The target is a YlmC/YmxH family sporulation protein from Eubacteriales.

Target sequence: MERFSTLREKQVINICDGKCIGHVFDLVLDCHCGAVCALVVPGCSRLRSYLFGGGEDVVIPWNKVVKIGEDVILVELDHHTPMR

Starting minibinder: PPRWERVGSERIEFPELRELFLDFVFAAAQARRRGVSQARMPVRLAGLPREEQLRQLRRIARRVSRLLARDGVSVEIAELDDGRFEAIISGRN

Predicted starting complex, target first:
């Protein structure tokens, strides 16, 4: 069983473009069933966050998580998810 | 009201308690996804007297249980014979 504290240590990699998105820092739950619906990763660089008073977080639907490995979390985001 | 909400927006004053809260929520979600009726995981809360550790662990467990009550999930804290603590996550639906 994976712990959230261990999950946070892994890099999130989008397999569609090979880019590192960051590290998970929060979860989204479905209020009806209590299931994890999404992972939340900080959405912008440190610099952008300073300029805009906080960047938008990247919300990765749970069904887009391809694999949770020892060092990485592989996700499949095709850039149709709101990035801004 | 929204159908979901961010877990990390819960008001938790102590950072180690916030991590435990997220650990319990995530463990419950994994147990439910796997169809497991009960899961156990070792837990600890360093830097406090043992009685206070147990009290805070149980407080967080109750808070997770209230959050997930509608889904039949509960979290309890057990003391092991060697003095360690274990979270017991039970699913009932």
């Amino acid at each position: 069983m994976e712990r959230f504290s261990t999950l946070r240590e892994k890099q999130v990699i989008n397999i569609c473009d090979g880019k590192c998105i960051g590290h998970v820092f929060d979860l989204v739950l479905d209020c009806h069933c209590g299931a994890v619906c999404a992972l939340v990763v900080p959405g912008c660089s440190r610099l952008r966050s300073y300029l805009f008073g906080g960047g938008e977080d990247v919300v990765i639907p749970w069904n887009k998580v391809v694999k949770i490995g020892e060092d990485v979390i592989l996700v499949e985001l095709d850039h149709h998810t709101p990035m801004r | 009201p929204p159908r979901w909400e961010r877990v990390g927006s819960e008001r938790i004053e102590f950072p180690e308690l916030r991590e435990l809260f997220l650990d319990f929520v995530f463990a419950a979600a994994q147990a439910r996804r796997r169809g497991v009726s009960q899961a156990r995981m070792p837990v600890r809360l360093a830097g406090l007297p043992r009685e206070e550790q147990l009290r805070q662990l149980r407080r967080i467990a109750r808070r997770v249980s209230r959050l997930l009550a509608r889904d039949g999930v509960s979290v309890e804290i057990a003391e092991l014979d060697d003095g360690r603590f274990e979270a017991i996550i039970s699913g009932r639906n």

Every effect on binding described here comes from computation on modelled structures, not from experiment.

## Design 1

Problem: The starting binder is the first template, the best design so far. Its F26, in helix 1, rests against target E2, R3, F4, L7, L27 and W62. What does F26G do?

Solution: It underperforms in silico, with no reliable binding mode. Glycine probably leaves this largely hydrophobic site empty and may loosen the helix.

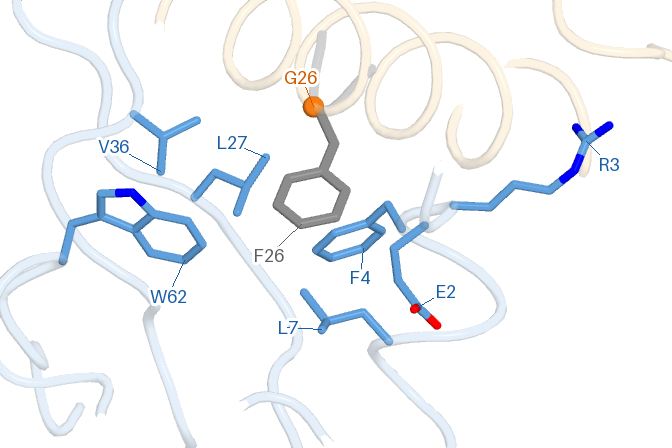
F26G (old side chain gray, new orange), overlaid on the template's pose near target F4, L7, L27 and W62 (blue). Each close-up shows one of several predicted models, with close polar atoms joined by dashes; only those that persist from model to model count as bonds in the text.

## Design 2

Problem: Binder loop residue V7 pairs backbones with target L27 and touches L27 and L29; D71, in helix 2, meets target C33 and G34. How do V7N and D71F fare together?

Solution: They rank worse and cannot be placed confidently. Polar asparagine may suit the leucines poorly, or phenylalanine may crowd the target's loop.

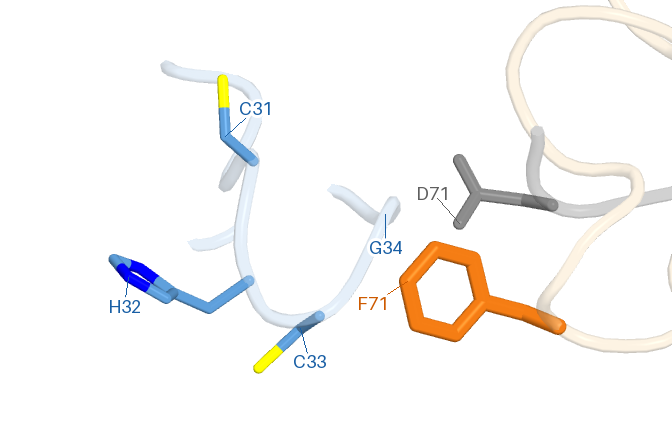
D71F beside target C31, H32, C33 and G34.

## Design 3

Problem: Binder loop residue R3 pairs backbones with target C31 and contacts H32, while A27, in helix 1, touches target M1. What follows from R3P with A27L?

Solution: The pair is predicted to be tolerated, and the template stays. Proline, lacking an amide hydrogen, only grazes C31. The leucine still meets M1, now joined by binder R34, which may compensate.

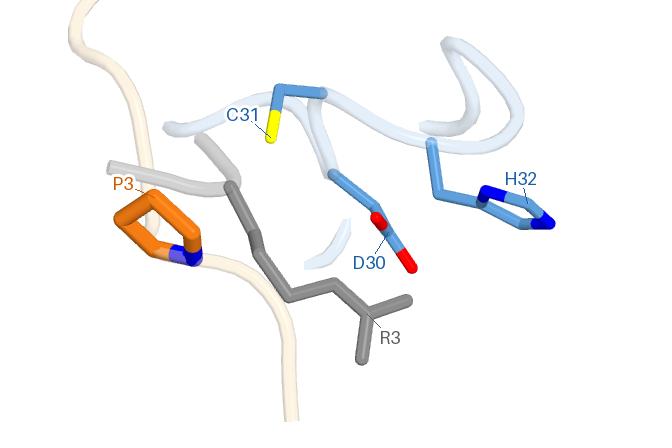
R3P beside target D30, C31 and H32.

## Design 4

Problem: Binder F26 lies among target F4, L7, L27 and W62. What is the effect of F26A?

Solution: The predicted effect is negative, and the binding mode uncertain. Alanine favors helices, so the missing ring probably explains both this result and F26G better than helix flexibility does.

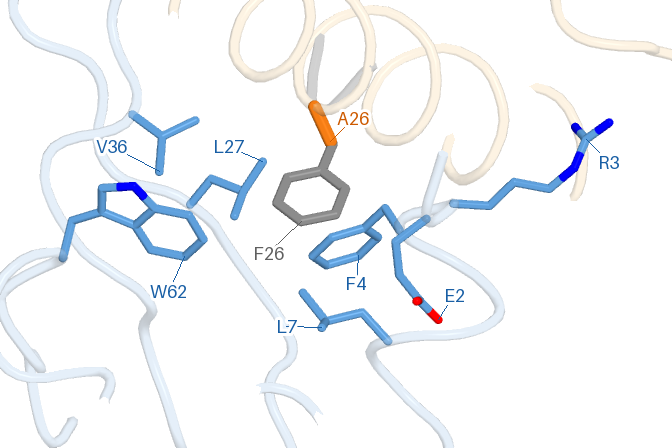
F26A, overlaid on the template's pose near target F4, L7, L27 and W62.

## Design 5

Problem: Binder V7 touches target L27 and L29, and E19, in helix 1, forms a salt bridge with target R8. What happens with V7T and E19K?

Solution: The design ranks worse, without a dependable pose. Threonine brings a hydroxyl to a nonpolar contact and lysine could repel R8; either may be responsible.

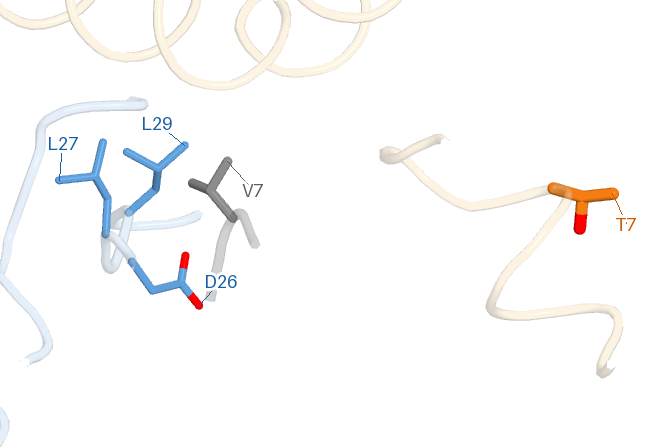
V7T, overlaid on the template's pose near target D26, L27 and L29.

## Design 6

Problem: Binder W4, in strand 1, leans on target V28. How does W4L compare?

Solution: It ranks about level, leaving the template unchanged. Leucine contacts target V28, D30 and C37, suggesting that a smaller hydrophobic side chain suffices here.

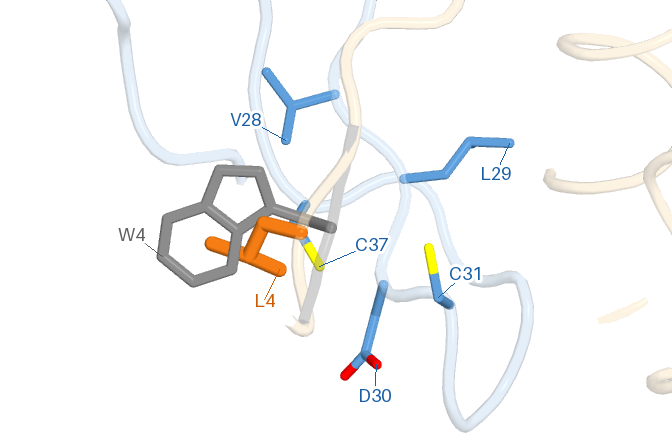
W4L beside target V28, D30 and C37.

## Design 7

Problem: In the binder's helix 1, R18 has no lasting target contact, while D23 hydrogen-bonds to the backbone of target F4 and S5. What do R18W and D23Y do?

Solution: They are predicted to be damaging, and no convincing pose emerges. Aspartate is well suited to capping the exposed amides where a target helix begins. Tyrosine probably cannot substitute, though R18W may contribute.

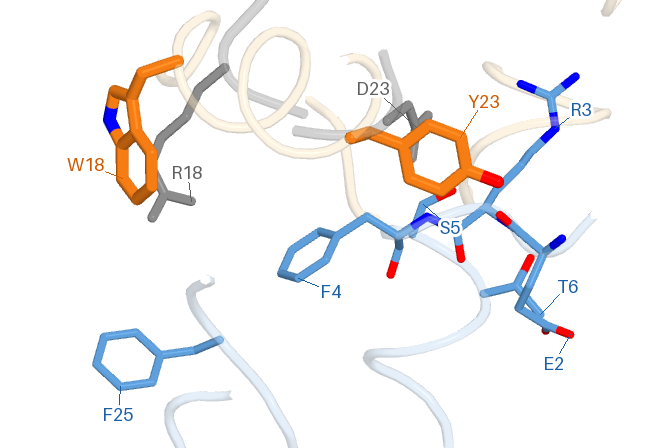
D23Y and R18W, overlaid on the template's pose near target F4, S5 and F25.

## Design 8

Problem: Binder D23 accepts hydrogen bonds from the backbone of target F4 and S5. How does D23N fare?

Solution: It underperforms in silico, again with no trustworthy pose. Asparagine is similar in size, so the negative charge or the second acceptor oxygen appears to matter.

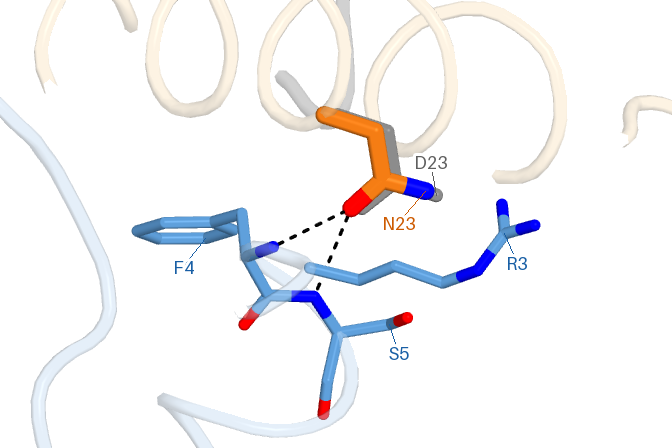
D23N beside target R3, F4 and S5.

## Design 9

Problem: Binder P42, in strand 2, hydrogen-bonds through its backbone to target R3. What does P42A change?

Solution: The predicted effect is neutral, and the template is kept. Alanine makes the same bond, which evidently does not require the proline ring.

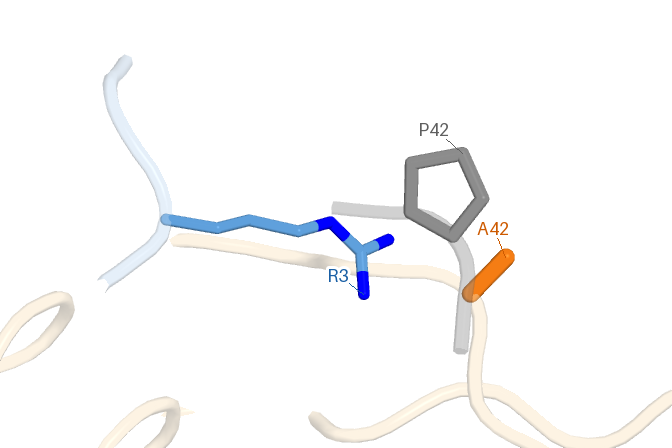
P42A beside target R3.

## Design 10

Problem: Binder loop residue P2 brushes target C31. Q30, in helix 1, contacts target M1 and E2 and hydrogen-bonds to the E2 backbone. What about P2I with Q30G?

Solution: The pair is predicted to be tolerated but is not retained. Neither new residue holds a target contact. Gains elsewhere, including a salt bridge from binder D23 to target R3, may offset the loss.

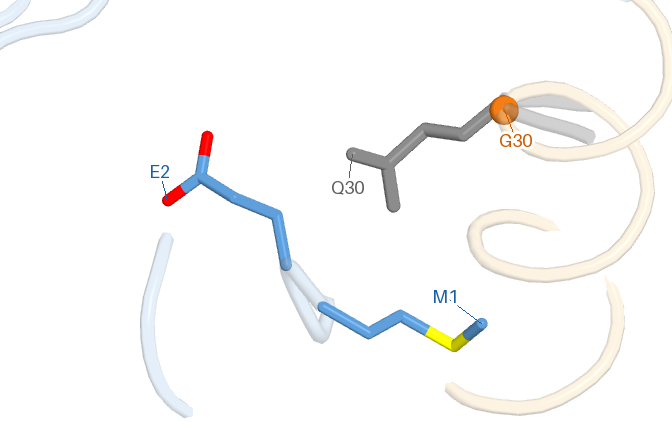
Q30G beside target M1 and E2.

## Design 11

Problem: Binder E5, in strand 1, pairs backbones with target L29. What does E5Q do?

Solution: It outperforms the template by a wide margin in silico and replaces it. The pairing persists. Binder R6 gains target F25, D23 and M41 gain target R3, and V7 loses target L29. Such shifts do not clearly explain the gain, since the R3 contacts also appear in neutral designs. Removing a negative charge near a target strand carrying D26 and D30 may ease repulsion.

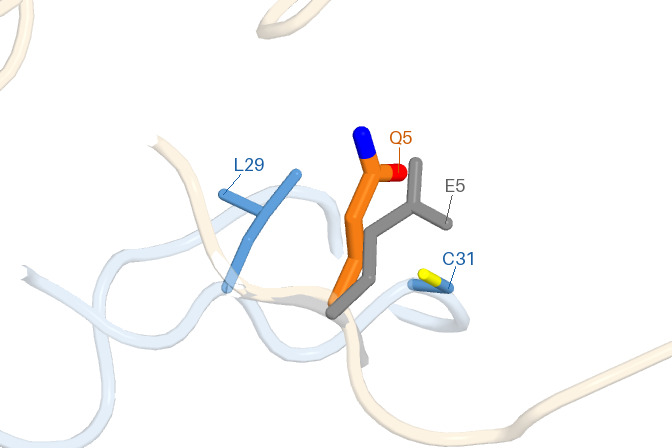
E5Q beside target L29 and C31.

## Design 12

Problem: Binder R6, in strand 1, forms salt bridges with target D26 and D57 and touches F25 and V40. R32, in helix 1, contacts target A35. How do R6P and R32K fare?

Solution: Predicted binding is much weaker. Proline only skims target D26, L27 and V28, and lysine makes no lasting contact. Lost salt bridges and a distorted strand are the likeliest causes, although R6P is not tested alone.

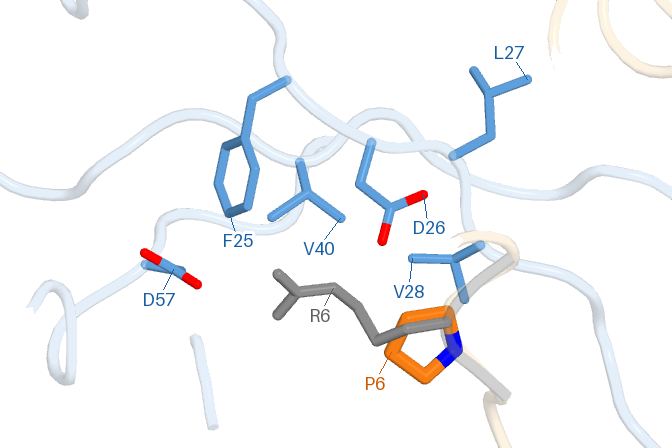
R6P beside target D26, V40 and D57.

## Design 13

Problem: Binder D23 now engages target R3 as well as the F4 and S5 backbone. D71 pairs backbones with target C33 and touches G34 and A35. What follows from D23W with D71S?

Solution: The design ranks far worse and has no reliable pose. Losing the aspartate cap is a plausible cause, given D23N, but the serine's share is unknown.

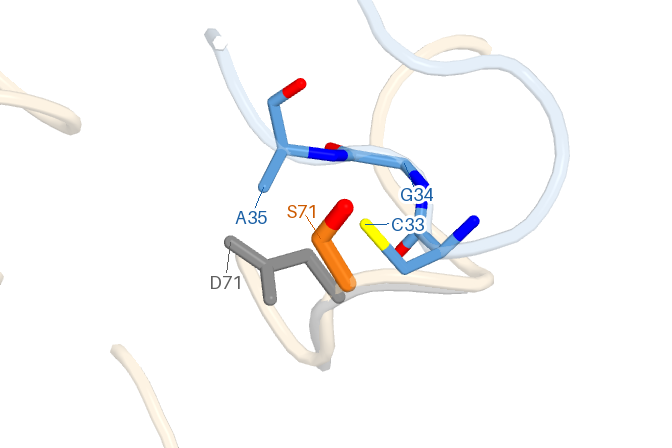
D71S, overlaid on the template's pose near target C33, G34 and A35.

## Design 14

Problem: Binder Q5 pairs backbones with target L29, and the backbone of loop residue G8 hydrogen-bonds to target D26. What do Q5V and G8N do?

Solution: The predicted effect is strongly negative. Both bonds survive, valine adds target C31, and asparagine bonds to the target F25 backbone. However, binder R6, V25 and R33 lose contacts with target F25, L27 and W62, respectively. Replacing glycine may strain the loop, but the contacts do not settle the cause.

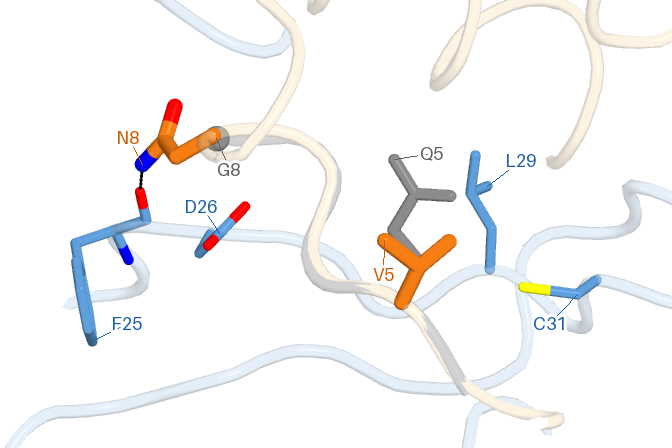
Q5V and G8N beside target F25, D26, L29 and C31.

## Design 15

Problem: Binder F26 still sits against target F4, L7, L27 and W62. How does F26I compare?

Solution: It underperforms badly in silico, with no credible placement. Hydrophobicity alone seems insufficient: short, branched isoleucine probably cannot fill the space as a flat ring does.

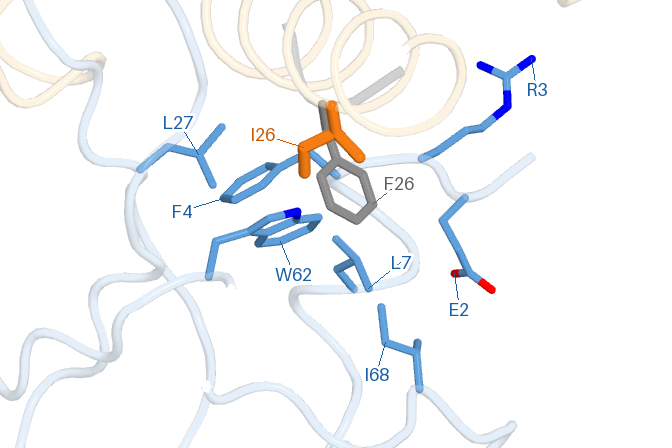
F26I beside target F4, L7, L27 and W62.

## Design 16

Problem: In the binder's helix 2, Q53 has no steady target contact, while D71 meets target C33, G34 and A35. What is the effect of Q53E with D71A?

Solution: The pair is predicted to be advantageous and enters the template. E53 stays clear of the target, and A71 touches only C33. Elsewhere, binder L22 gains target L27 while V25 loses it. A small, uncharged residue may suit this cysteine-bearing loop, but neither mutation can be credited alone.

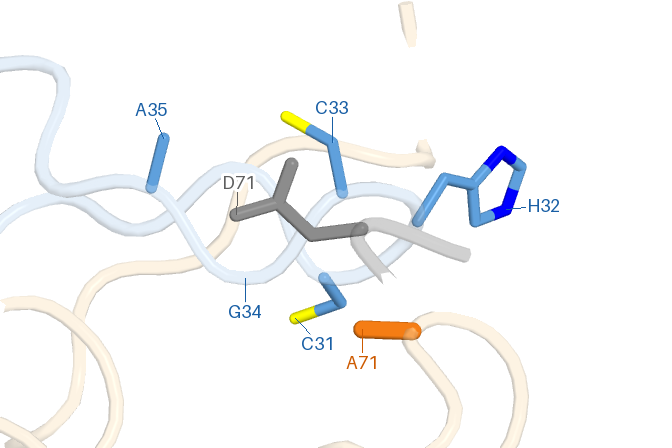
D71A beside target C33, G34 and A35.

## Design 17

Problem: Binder loop residue S9 makes no consistent contact with the target. What does S9R do?

Solution: Predicted binding is stronger, and this design becomes the template. Arginine only just reaches target D26 and D57, so longer-range attraction to these acids is a likelier explanation than a firm salt bridge.

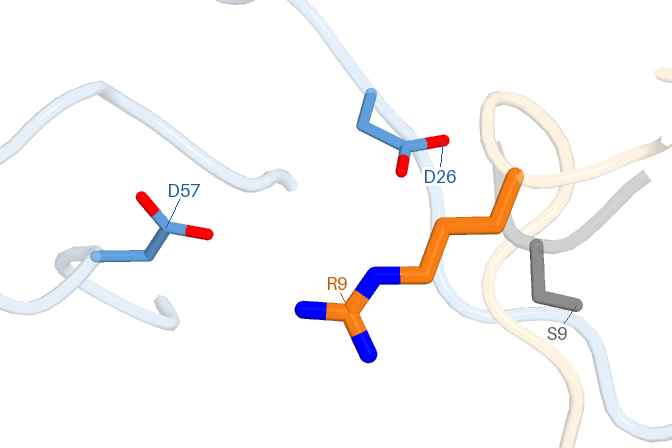
S9R beside target D26 and D57.

## What the target wants

Design 17 is the best overall. Carrying E5Q, S9R, Q53E and D71A, it ranks far better than the start and has a confidently predicted interface.

Final sequence: PPRWQRVGRERIEFPELRELFLDFVFAAAQARRRGVSQARMPVRLAGLPREEELRQLRRIARRVSRLLARAGVSVEIAELDDGRFEAIISGRN

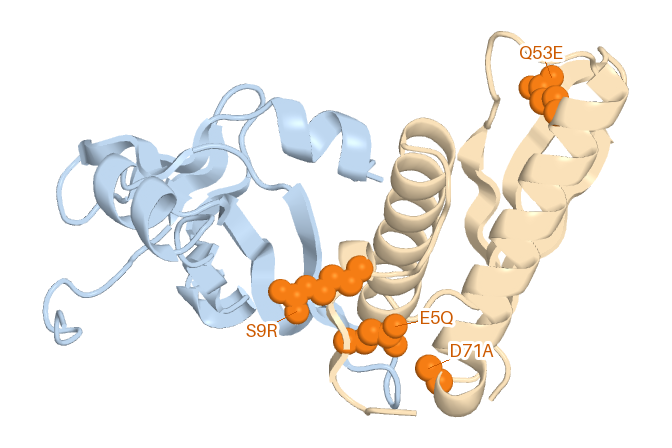
The final complex, with the target pale blue, the binder pale orange and side chains changed from the start as orange spheres.

The predictions favor two anchors in the binder's helix 1: phenylalanine at 26, against target F4, L7, L27 and W62, and aspartate at 23, capping the F4 and S5 backbone. Even isoleucine at 26 or asparagine at 23 is disfavored.

They also favor backbone pairing with target L27 and L29, glutamine over glutamate at binder position 5, and arginine at 9, near target D26 and D57. Evidence from paired mutations more tentatively supports keeping binder R6 by those acids, nonpolar V7 against the leucines, G8 in the loop and E19 opposite target R8, and placing alanine at 71 beside target C33.

Binder positions 2, 3, 4, 27, 30 and 42 accept the substitutions tried. The changes to avoid, by these predictions, are shrinking the aromatic anchor, replacing the capping aspartate and, probably, putting proline or negative charge in the middle of the pairing strand.